Nanobody swaps against an ASCH domain-containing protein

Target, an ASCH domain-containing protein from Pseudomonadota: MTLQPYVQVDDTPFSVSSADIERHRGKPWRAGRNGVGLNELDYGEVIFRFQDCGRLEEITLQAKVVKLGNVAVPFEALAGFIRGQDPQAFDRAGFLVSPAFGVAFDPAEPFWVTALARHCIPEWEKL

Starting nanobody, numbered sequentially along the chain: QVQLQESGGGLVQPGGSLRLSCAASGFTFSDYSMRWYRQAPGEEREFVAFINSGGDTINYADSVKGRFTISRDNGKNTLYLQMNSLKPEDTAVYFCVAKYHAGIASWGQGTQVTVSS

Predicted starting complex, target first:
């Protein structure tokens, strides 16, 4: 997983629409609205979660290693790295959330990592 | 569509037991990992227990280890929390959460547990 915080994950920018995703990746094997109001496009290895207005909120994928610029962080070290590098990091709903890196993840669920759109941070803080 | 409903809360004396249930609907329950959280008045939500989709990975907060047992019945789409040896500090609203990978799929409404003499 190569992350540019709030900008893109690998080759997928946060500015994409659900139509763009379906054009490039085809039909998701599962799609639907979740219990927190986000519309999911589930491709198995990656999940895209959209607001009703069409805005991309979350990109979730398996990441054995998260690359942040020139730093490669194994998932097993990610919590320690974030807590050491982001004084604004917080815990919500069993997720460690990093405003500095725009990520949320559950250390107990390897190797899933969620990259966040910038406007998601206030929503995660309210949890 | 995805819904969670907690039940089984109530008033109990210290040392007592309660069994919480979380009934799930609107999704394939067996695909989802589940967690219990609690929130005391004026405090942030606190992790209590985790069970993965298959039921073979379970974790507890240190404050509840040995007293609480999380379980699931995928045939009944139900998550459970058996709470034994309850203490006043366990007083809180208890929530279940369904997670699909690193995303929250649903929250429950919560059930009140009060431990008081």
């Amino acid at each position: 997983m190569t992350l540019q915080p709030y900008v893109q994950v690998d080759d997928t920018p946060f500015s994409v629409s659900s139509a763009d995703i379906e054009r490039h990746r085809g039909k998701p094997w599962r799609a639907g609205r979740n219990g927190v109001g986000l519309n999911e496009l589930d491709y198995g290895e990656v999940i895209f979660r959209f607001q009703d207005c069409g805005r991309l909120e979350e990109i979730t994928l398996q990441a054995k290693v998260v690359k942040l610029g020139n730093v490669a962080v194994p998932f097993e070290a990610l919590a320690g790295f974030i807590r050491g590098q982001d004084p604004q990091a917080f815990d919500r709903a069993g997720f460690l959330v990093s405003p500095a890196f725009g990520v949320a993840f559950d250390p107990a669920e390897p190797f899933w990592v969620t990259a966040l759109a910038r406007h998601c941070i206030p929503e995660w803080e309210k949890l | 569509q995805v819904q969670l409903q907690e039940s089984g809360g109530g008033l109990v004396q210290p040392g007592g037991s309660l069994r919480l249930s979380c009934a799930a609907s609107g999704f394939t329950f067996s695909d989802y990992s589940m967690r219990w959280y609690r929130q005391a008045p004026g405090e942030e939500r606190e992790f209590v227990a985790f069970i993965n989709s298959g039921g073979d990975t379970i974790n507890y907060a240190d404050s509840v280890k040995g007293r609480f047992t999380i379980s699931r019945d995928n045939g009944k789409n139900t998550l459970y929390l058996q709470m034994n040896s309850l203490k006043p500090e366990d007083t809180a609203v208890y929530f279940c959460v369904a997670k699909y990978h690193a995303g929250i799929a649903s929250w429950g409404q919560g059930t009140q547990v009060t431990v008081s003499s």

Every structure and every verdict on binding here came from prediction, and none from measurement.

Mutant 1. With Lys99Gln + Ala105Ser in CDR3, predicted affinity rose. Lys99 had formed a salt bridge with target Asp106 and a hydrogen bond to the target's Ala93 backbone. Gln99 traded these for a hydrogen bond to target Glu109 and stayed against target Phe95. Ser105 extended the backbone pairing with a target loop from Gly35 to Val36. Neither swap could be credited alone, and both entered the working design.

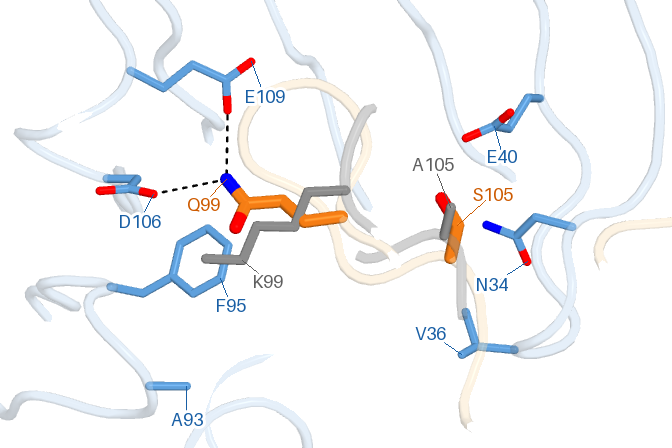
Lys99Gln + Ala105Ser, with old side chains gray, new ones orange, and target residues including Val36, Phe95, Asp106 and Glu109 blue. Here and below, any dashes link polar atoms that lie close in one sampled model; the description keeps to bonds found in a majority of the models.

Mutant 2. Tyr100Trp + Ala102Leu, both in CDR3, made predicted affinity fall sharply. Tyr100 had hydrogen-bonded to target Asp42 and rested on target Arg30 and Ile47, while Ala102 lay against target Trp112. The mutant could not be placed reliably, perhaps because one or both larger side chains crowded these target strands.

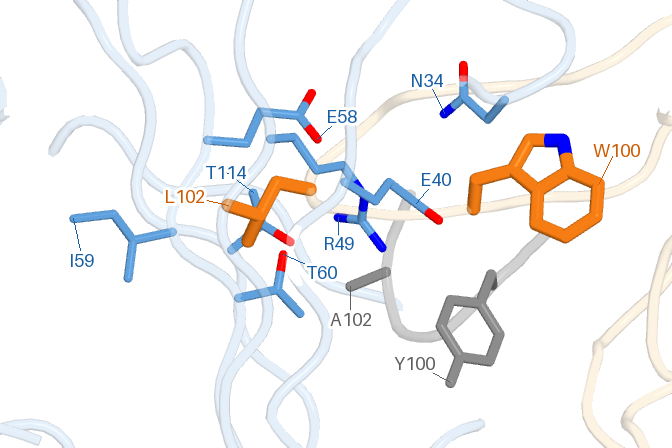
Tyr100Trp + Ala102Leu laid onto the earlier pose, near target Arg49, Thr60 and Thr114.

Mutant 3. After Asn59Phe + Ile104Tyr, predicted affinity fell steeply. Asn59 in CDR2 had only grazed target Ala108, whereas Ile104 in CDR3 had made hydrophobic contact with target Phe95 and Leu127. A bulkier, more polar tyrosine may have suited that patch poorly, but no dependable structure emerged and the swaps were not separated.

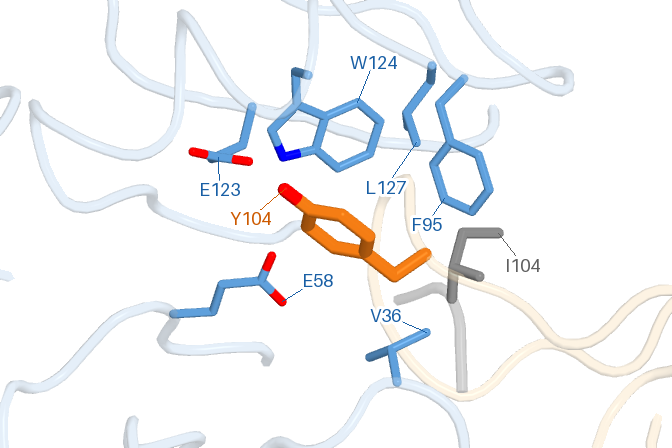
Ile104Tyr near target Phe95, Trp124 and Leu127.

Mutant 4. Gly103Arg raised predicted affinity. This CDR3 glycine had scarcely reached target Arg49 and Phe95. Arginine lay along target Leu38, Arg49 and Trp124 and formed a salt bridge with target Glu58, apparently filling unused space and meeting an opposite charge. The backbones of binder His101 and Ala102 also gained hydrogen bonds to target Glu109. The swap joined the working design.

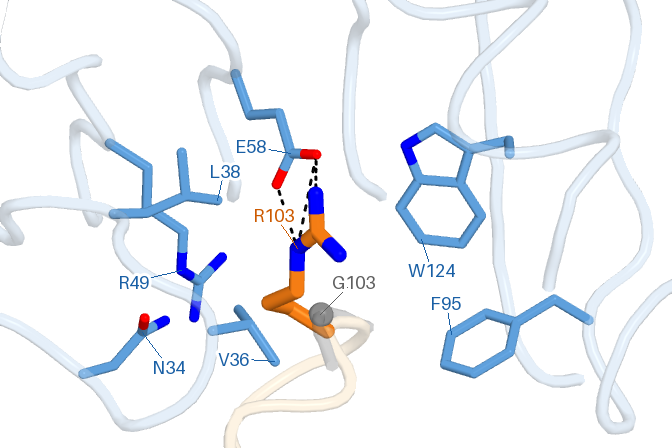
Gly103Arg among target Leu38, Arg49, Glu58 and Trp124.

Mutant 5. Ala102Phe brought a large fall in predicted affinity. Alanine had sat against target Trp112, its backbone hydrogen-bonded to target Glu109 and Thr114. A backbone held so close probably left no room for a ring, though the mutant's placement was too uncertain to show this.

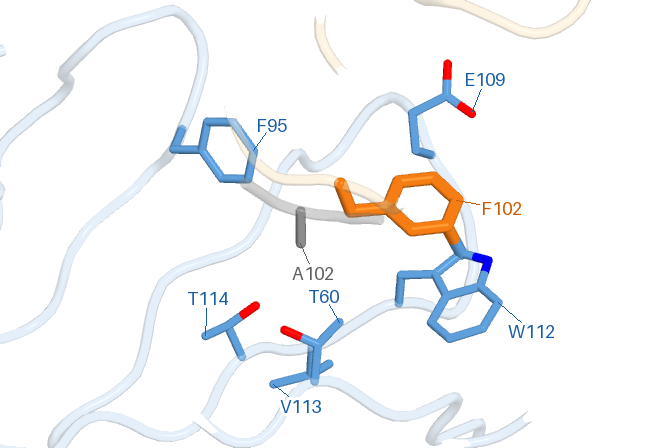
Ala102Phe beside target Glu109, Trp112 and Thr114.

Mutant 6. With Ala102Leu + Ser105Asn, predicted affinity fell far below that of the working design. Asn105 kept serine's contacts, and Leu102 reached beyond target Trp112 to Thr60, Phe95, Phe105 and Val113. However, binder Arg35 lost its salt bridge to target Asp106, and binder Tyr37 stopped packing against target Ala93. Leucine may have made room for itself by displacing other parts of the interface, although it was not tested alone.

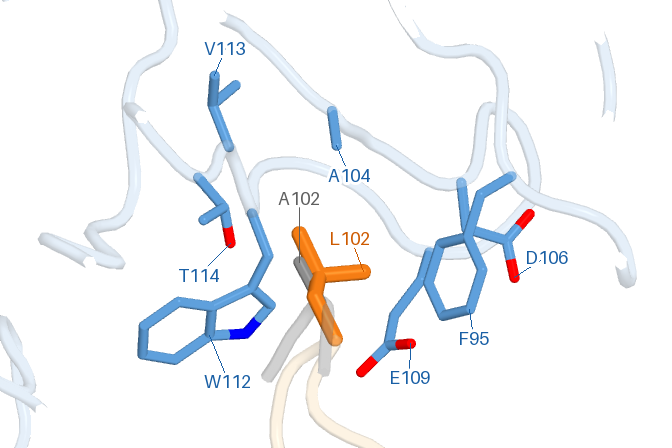
Ala102Leu with target Phe95, Asp106, Trp112 and Val113.

Mutant 7. Ser105Tyr lowered predicted affinity. Tyrosine preserved the contact with target Asn34 and the backbone bonds to target Gly35 and Val36, and it also reached target Glu40. Elsewhere, binder Phe50 lost touch with target Ala108. These contacts did not clearly explain the fall.

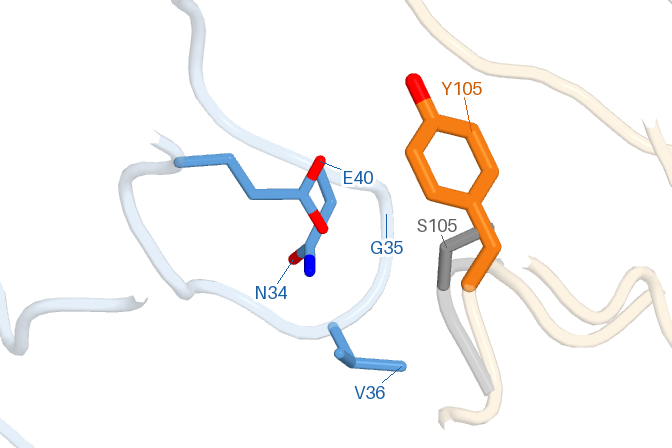
Ser105Tyr alongside target Asn34, Gly35, Val36 and Glu40.

Mutant 8. With Thr28Tyr in CDR1, predicted affinity rose. Threonine had hardly met target Arg30, but tyrosine packed against it, plausibly because an aromatic ring pairs well with arginine's flat, charged end. Binder Val2 also gained contact with target Asn34 and Gly35, and binder Ala102 with target Val113. Tyr28 was carried into the working design.

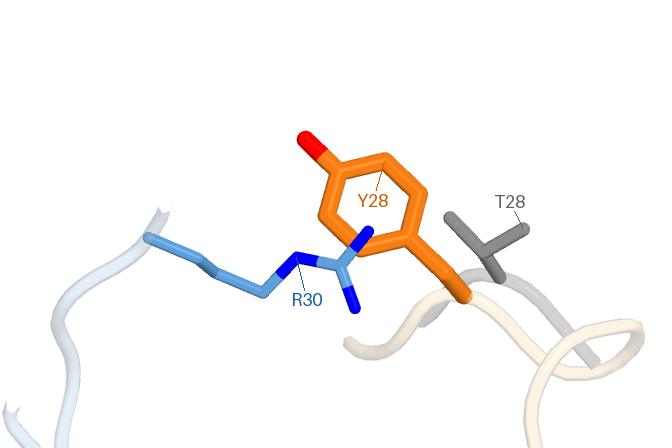
Thr28Tyr beside target Arg30.

Mutant 9. Tyr28Trp left predicted affinity about level. Tryptophan leaned on target Arg30 as tyrosine had, so the larger ring seemed to add nothing. The working design kept Tyr28.

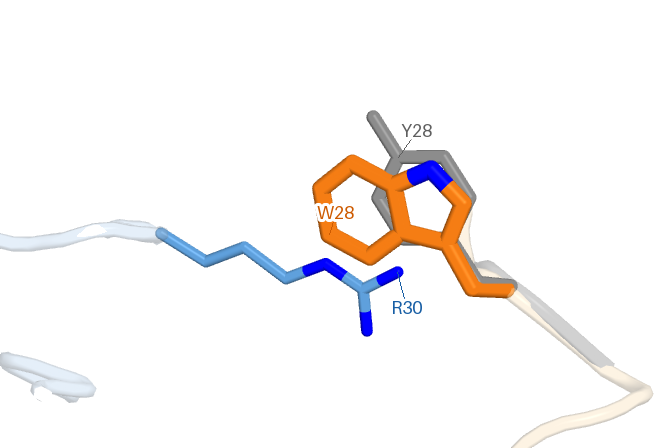
Tyr28Trp next to target Arg30.

Mutant 10. Ala102Lys sent predicted affinity down sharply. Alanine had fitted against target Trp112 and Val113, and the mutant yielded no trustworthy binding arrangement. Since a flexible, charged side chain fared as badly as phenylalanine, size was the likely common problem.

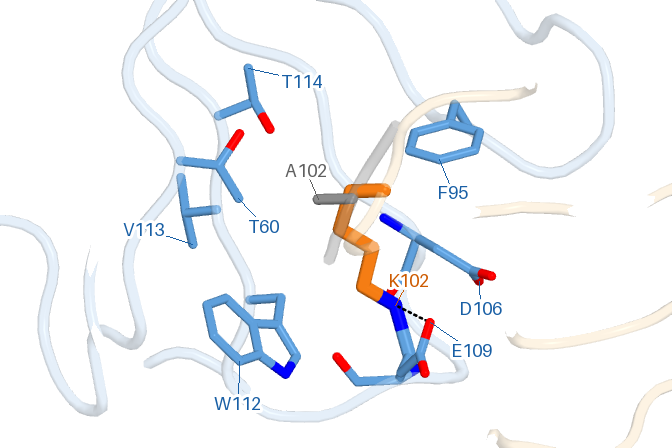
Ala102Lys near target Glu109, Trp112, Val113 and Thr114.

Mutant 11. On the reversion Arg103Gly, predicted affinity fell heavily. The salt bridge to target Glu58 and the packing on target Trp124 disappeared, leaving only faint contact with target Arg49 and Phe95. Binder His101 and Ala102 also lost the backbone bonds to target Glu109 that had arrived with arginine, suggesting that it helped seat the neighboring loop.

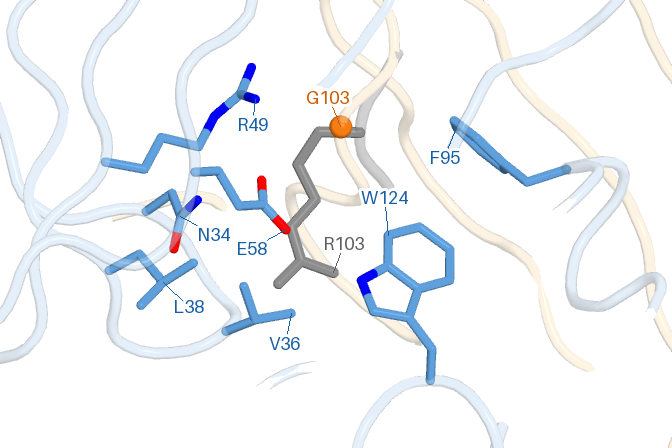
Arg103Gly among target Arg49, Glu58, Phe95 and Trp124.

Mutant 12. Asp31Tyr + Gln99Tyr produced a steep fall in predicted affinity. Asp31 in CDR1 had formed a salt bridge with target Arg30, while Gln99 had touched target Phe95 and by now hydrogen-bonded to both Asp106 and Glu109 of the target. No reliable complex was predicted, so lost charge, added bulk or both could have been responsible.

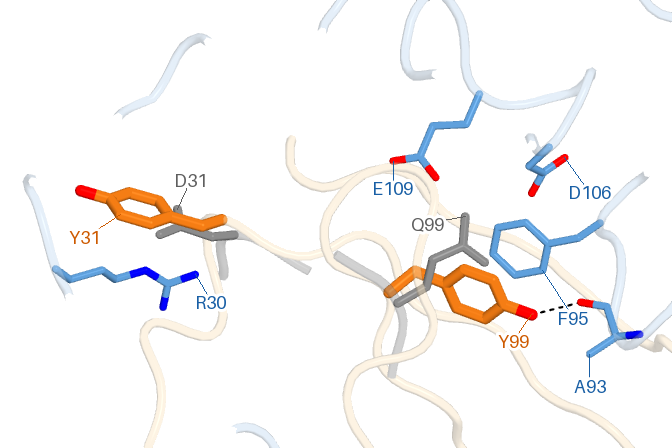
Asp31Tyr + Gln99Tyr with target Arg30, Phe95, Asp106 and Glu109.

Mutant 13. For Arg103Tyr + Ser106Arg, predicted affinity fell a long way. Tyrosine could not reproduce arginine's salt bridge with target Glu58, and the new arginine replaced a CDR3 serine that had only brushed target Gly35 and Val36. The mutant's position on the target was uncertain, but a positive charge farther along the loop appeared to be no substitute.

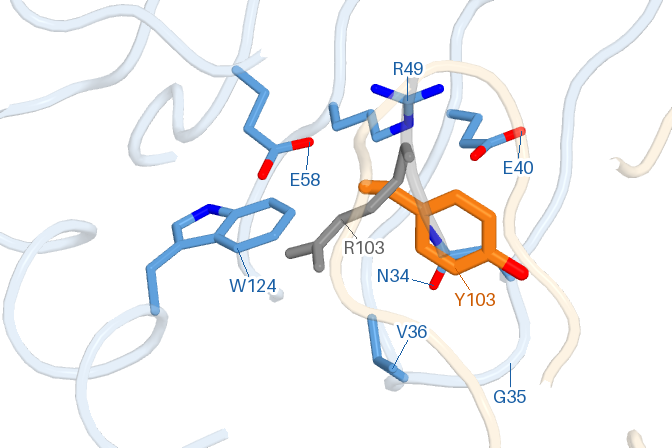
Arg103Tyr near target Arg49, Glu58 and Trp124.

Mutant 14. Arg103Ile cut predicted affinity severely. Its new contacts could not be modelled with confidence. Short, branched and uncharged, isoleucine presumably offered neither arginine's reach along target Arg49 and Trp124 nor its attraction to target Glu58.

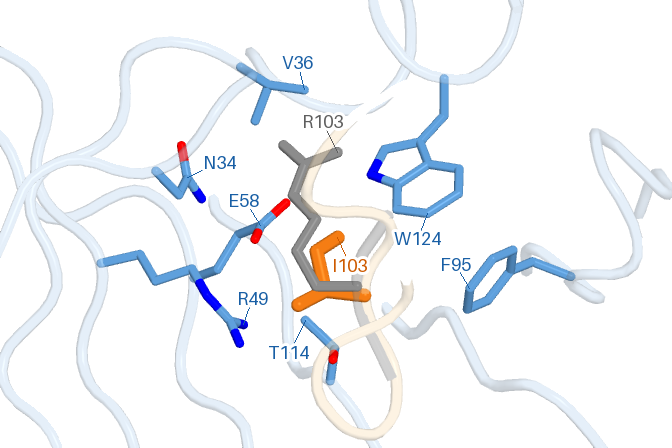
Arg103Ile with target Arg49, Glu58 and Trp124.

Mutant 15. With Asp31Ser, predicted affinity fell. The salt bridge to target Arg30 was lost, and serine found no lasting partner on the target. A small polar group apparently could not stand in for the negative charge.

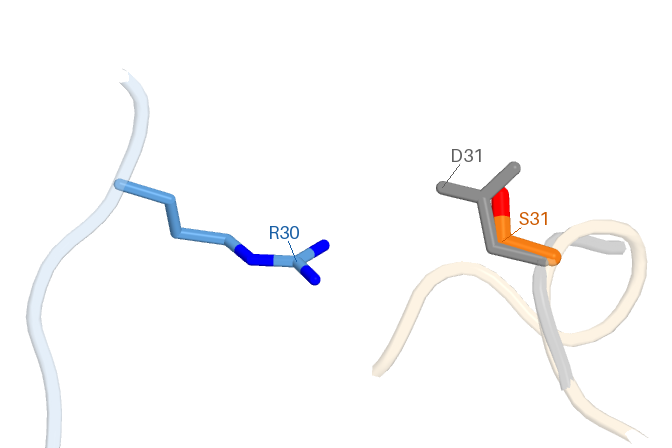
Asp31Ser beside target Arg30.

Mutant 16. After Tyr28Val + Asp31Glu, predicted affinity held roughly steady. Glu31 preserved the salt bridge with target Arg30, whereas Val28 gave up most of the ring's contact with it. Binder Tyr100 gained a hydrogen bond to the same arginine. Either the new arrangement compensated or the ring was dispensable, and the working design stayed unchanged.

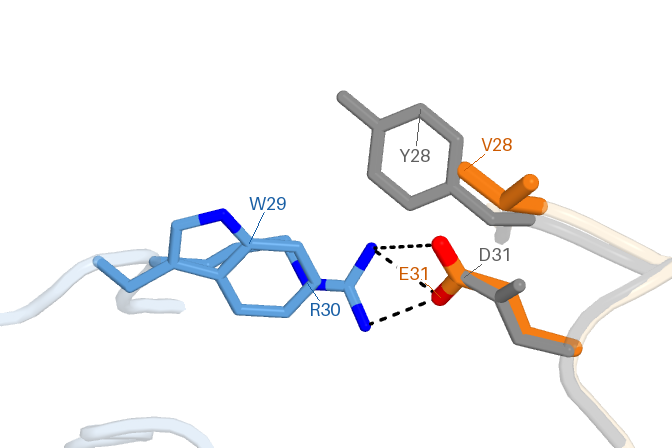
Tyr28Val + Asp31Glu near target Trp29 and Arg30.

Mutant 17. Tyr100Trp on its own caused a large fall in predicted affinity. Tryptophan retained tyrosine's contacts with target Asp42, Ile47 and Arg49 and added one with target Arg30. Meanwhile binder Tyr28 came away from that arginine, and binder Val2 from target Asn34 and Gly35. The larger ring may have unsettled its neighbors, though the contacts only partly explained so great a loss.

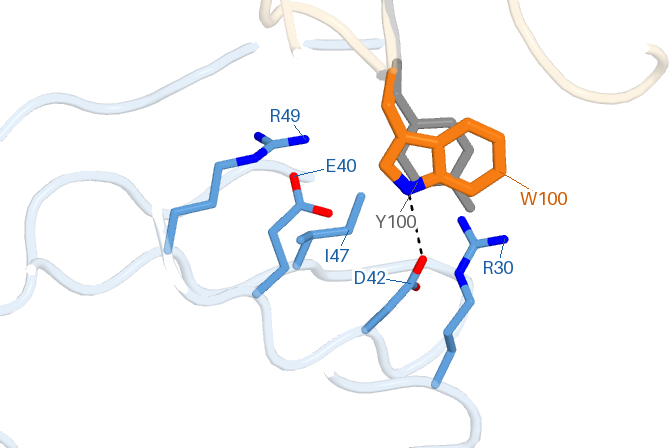
Tyr100Trp among target Arg30, Asp42, Ile47 and Arg49.

The best design was mutant 8, carrying Thr28Tyr + Lys99Gln + Gly103Arg + Ala105Ser. Its predicted affinity was far above that of the starting nanobody, and its interface was modelled with moderate confidence.

Final sequence: QVQLQESGGGLVQPGGSLRLSCAASGFYFSDYSMRWYRQAPGEEREFVAFINSGGDTINYADSVKGRFTISRDNGKNTLYLQMNSLKPEDTAVYFCVAQYHARISSWGQGTQVTVSS

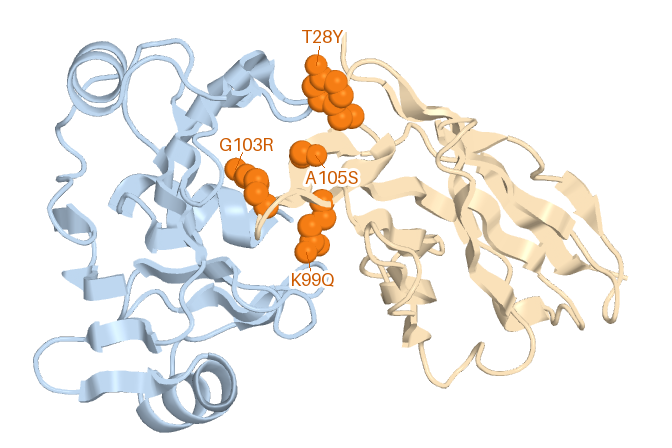
The whole final complex, with the target pale blue, the binder pale orange and the side chains that differ from the start as orange spheres.

Against this target, the predictions favored an interface carried by binder CDR3 residues 99 to 105. The clearest preference was for arginine at 103, long enough to lie along target Arg49 and Trp124 and charged to pair with target Glu58. They also favored a small alanine at 102, close against target Trp112, and tyrosine over tryptophan at 100. Polar Gln99 and small Ser105 were favored as a pair. Binder His101 and Ile104 supplied packing, supported by binder Arg35 and Tyr37, although none of these was tested alone.

In CDR1, the predictions favored an acidic residue at 31 facing target Arg30. An aromatic residue at 28 helped, but valine was tolerated alongside Glu31. They argued against enlarging position 102, replacing Arg103, removing the charge at 31, or placing tryptophan at 100 or tyrosine at 105, even where the bigger side chain touched more of the target.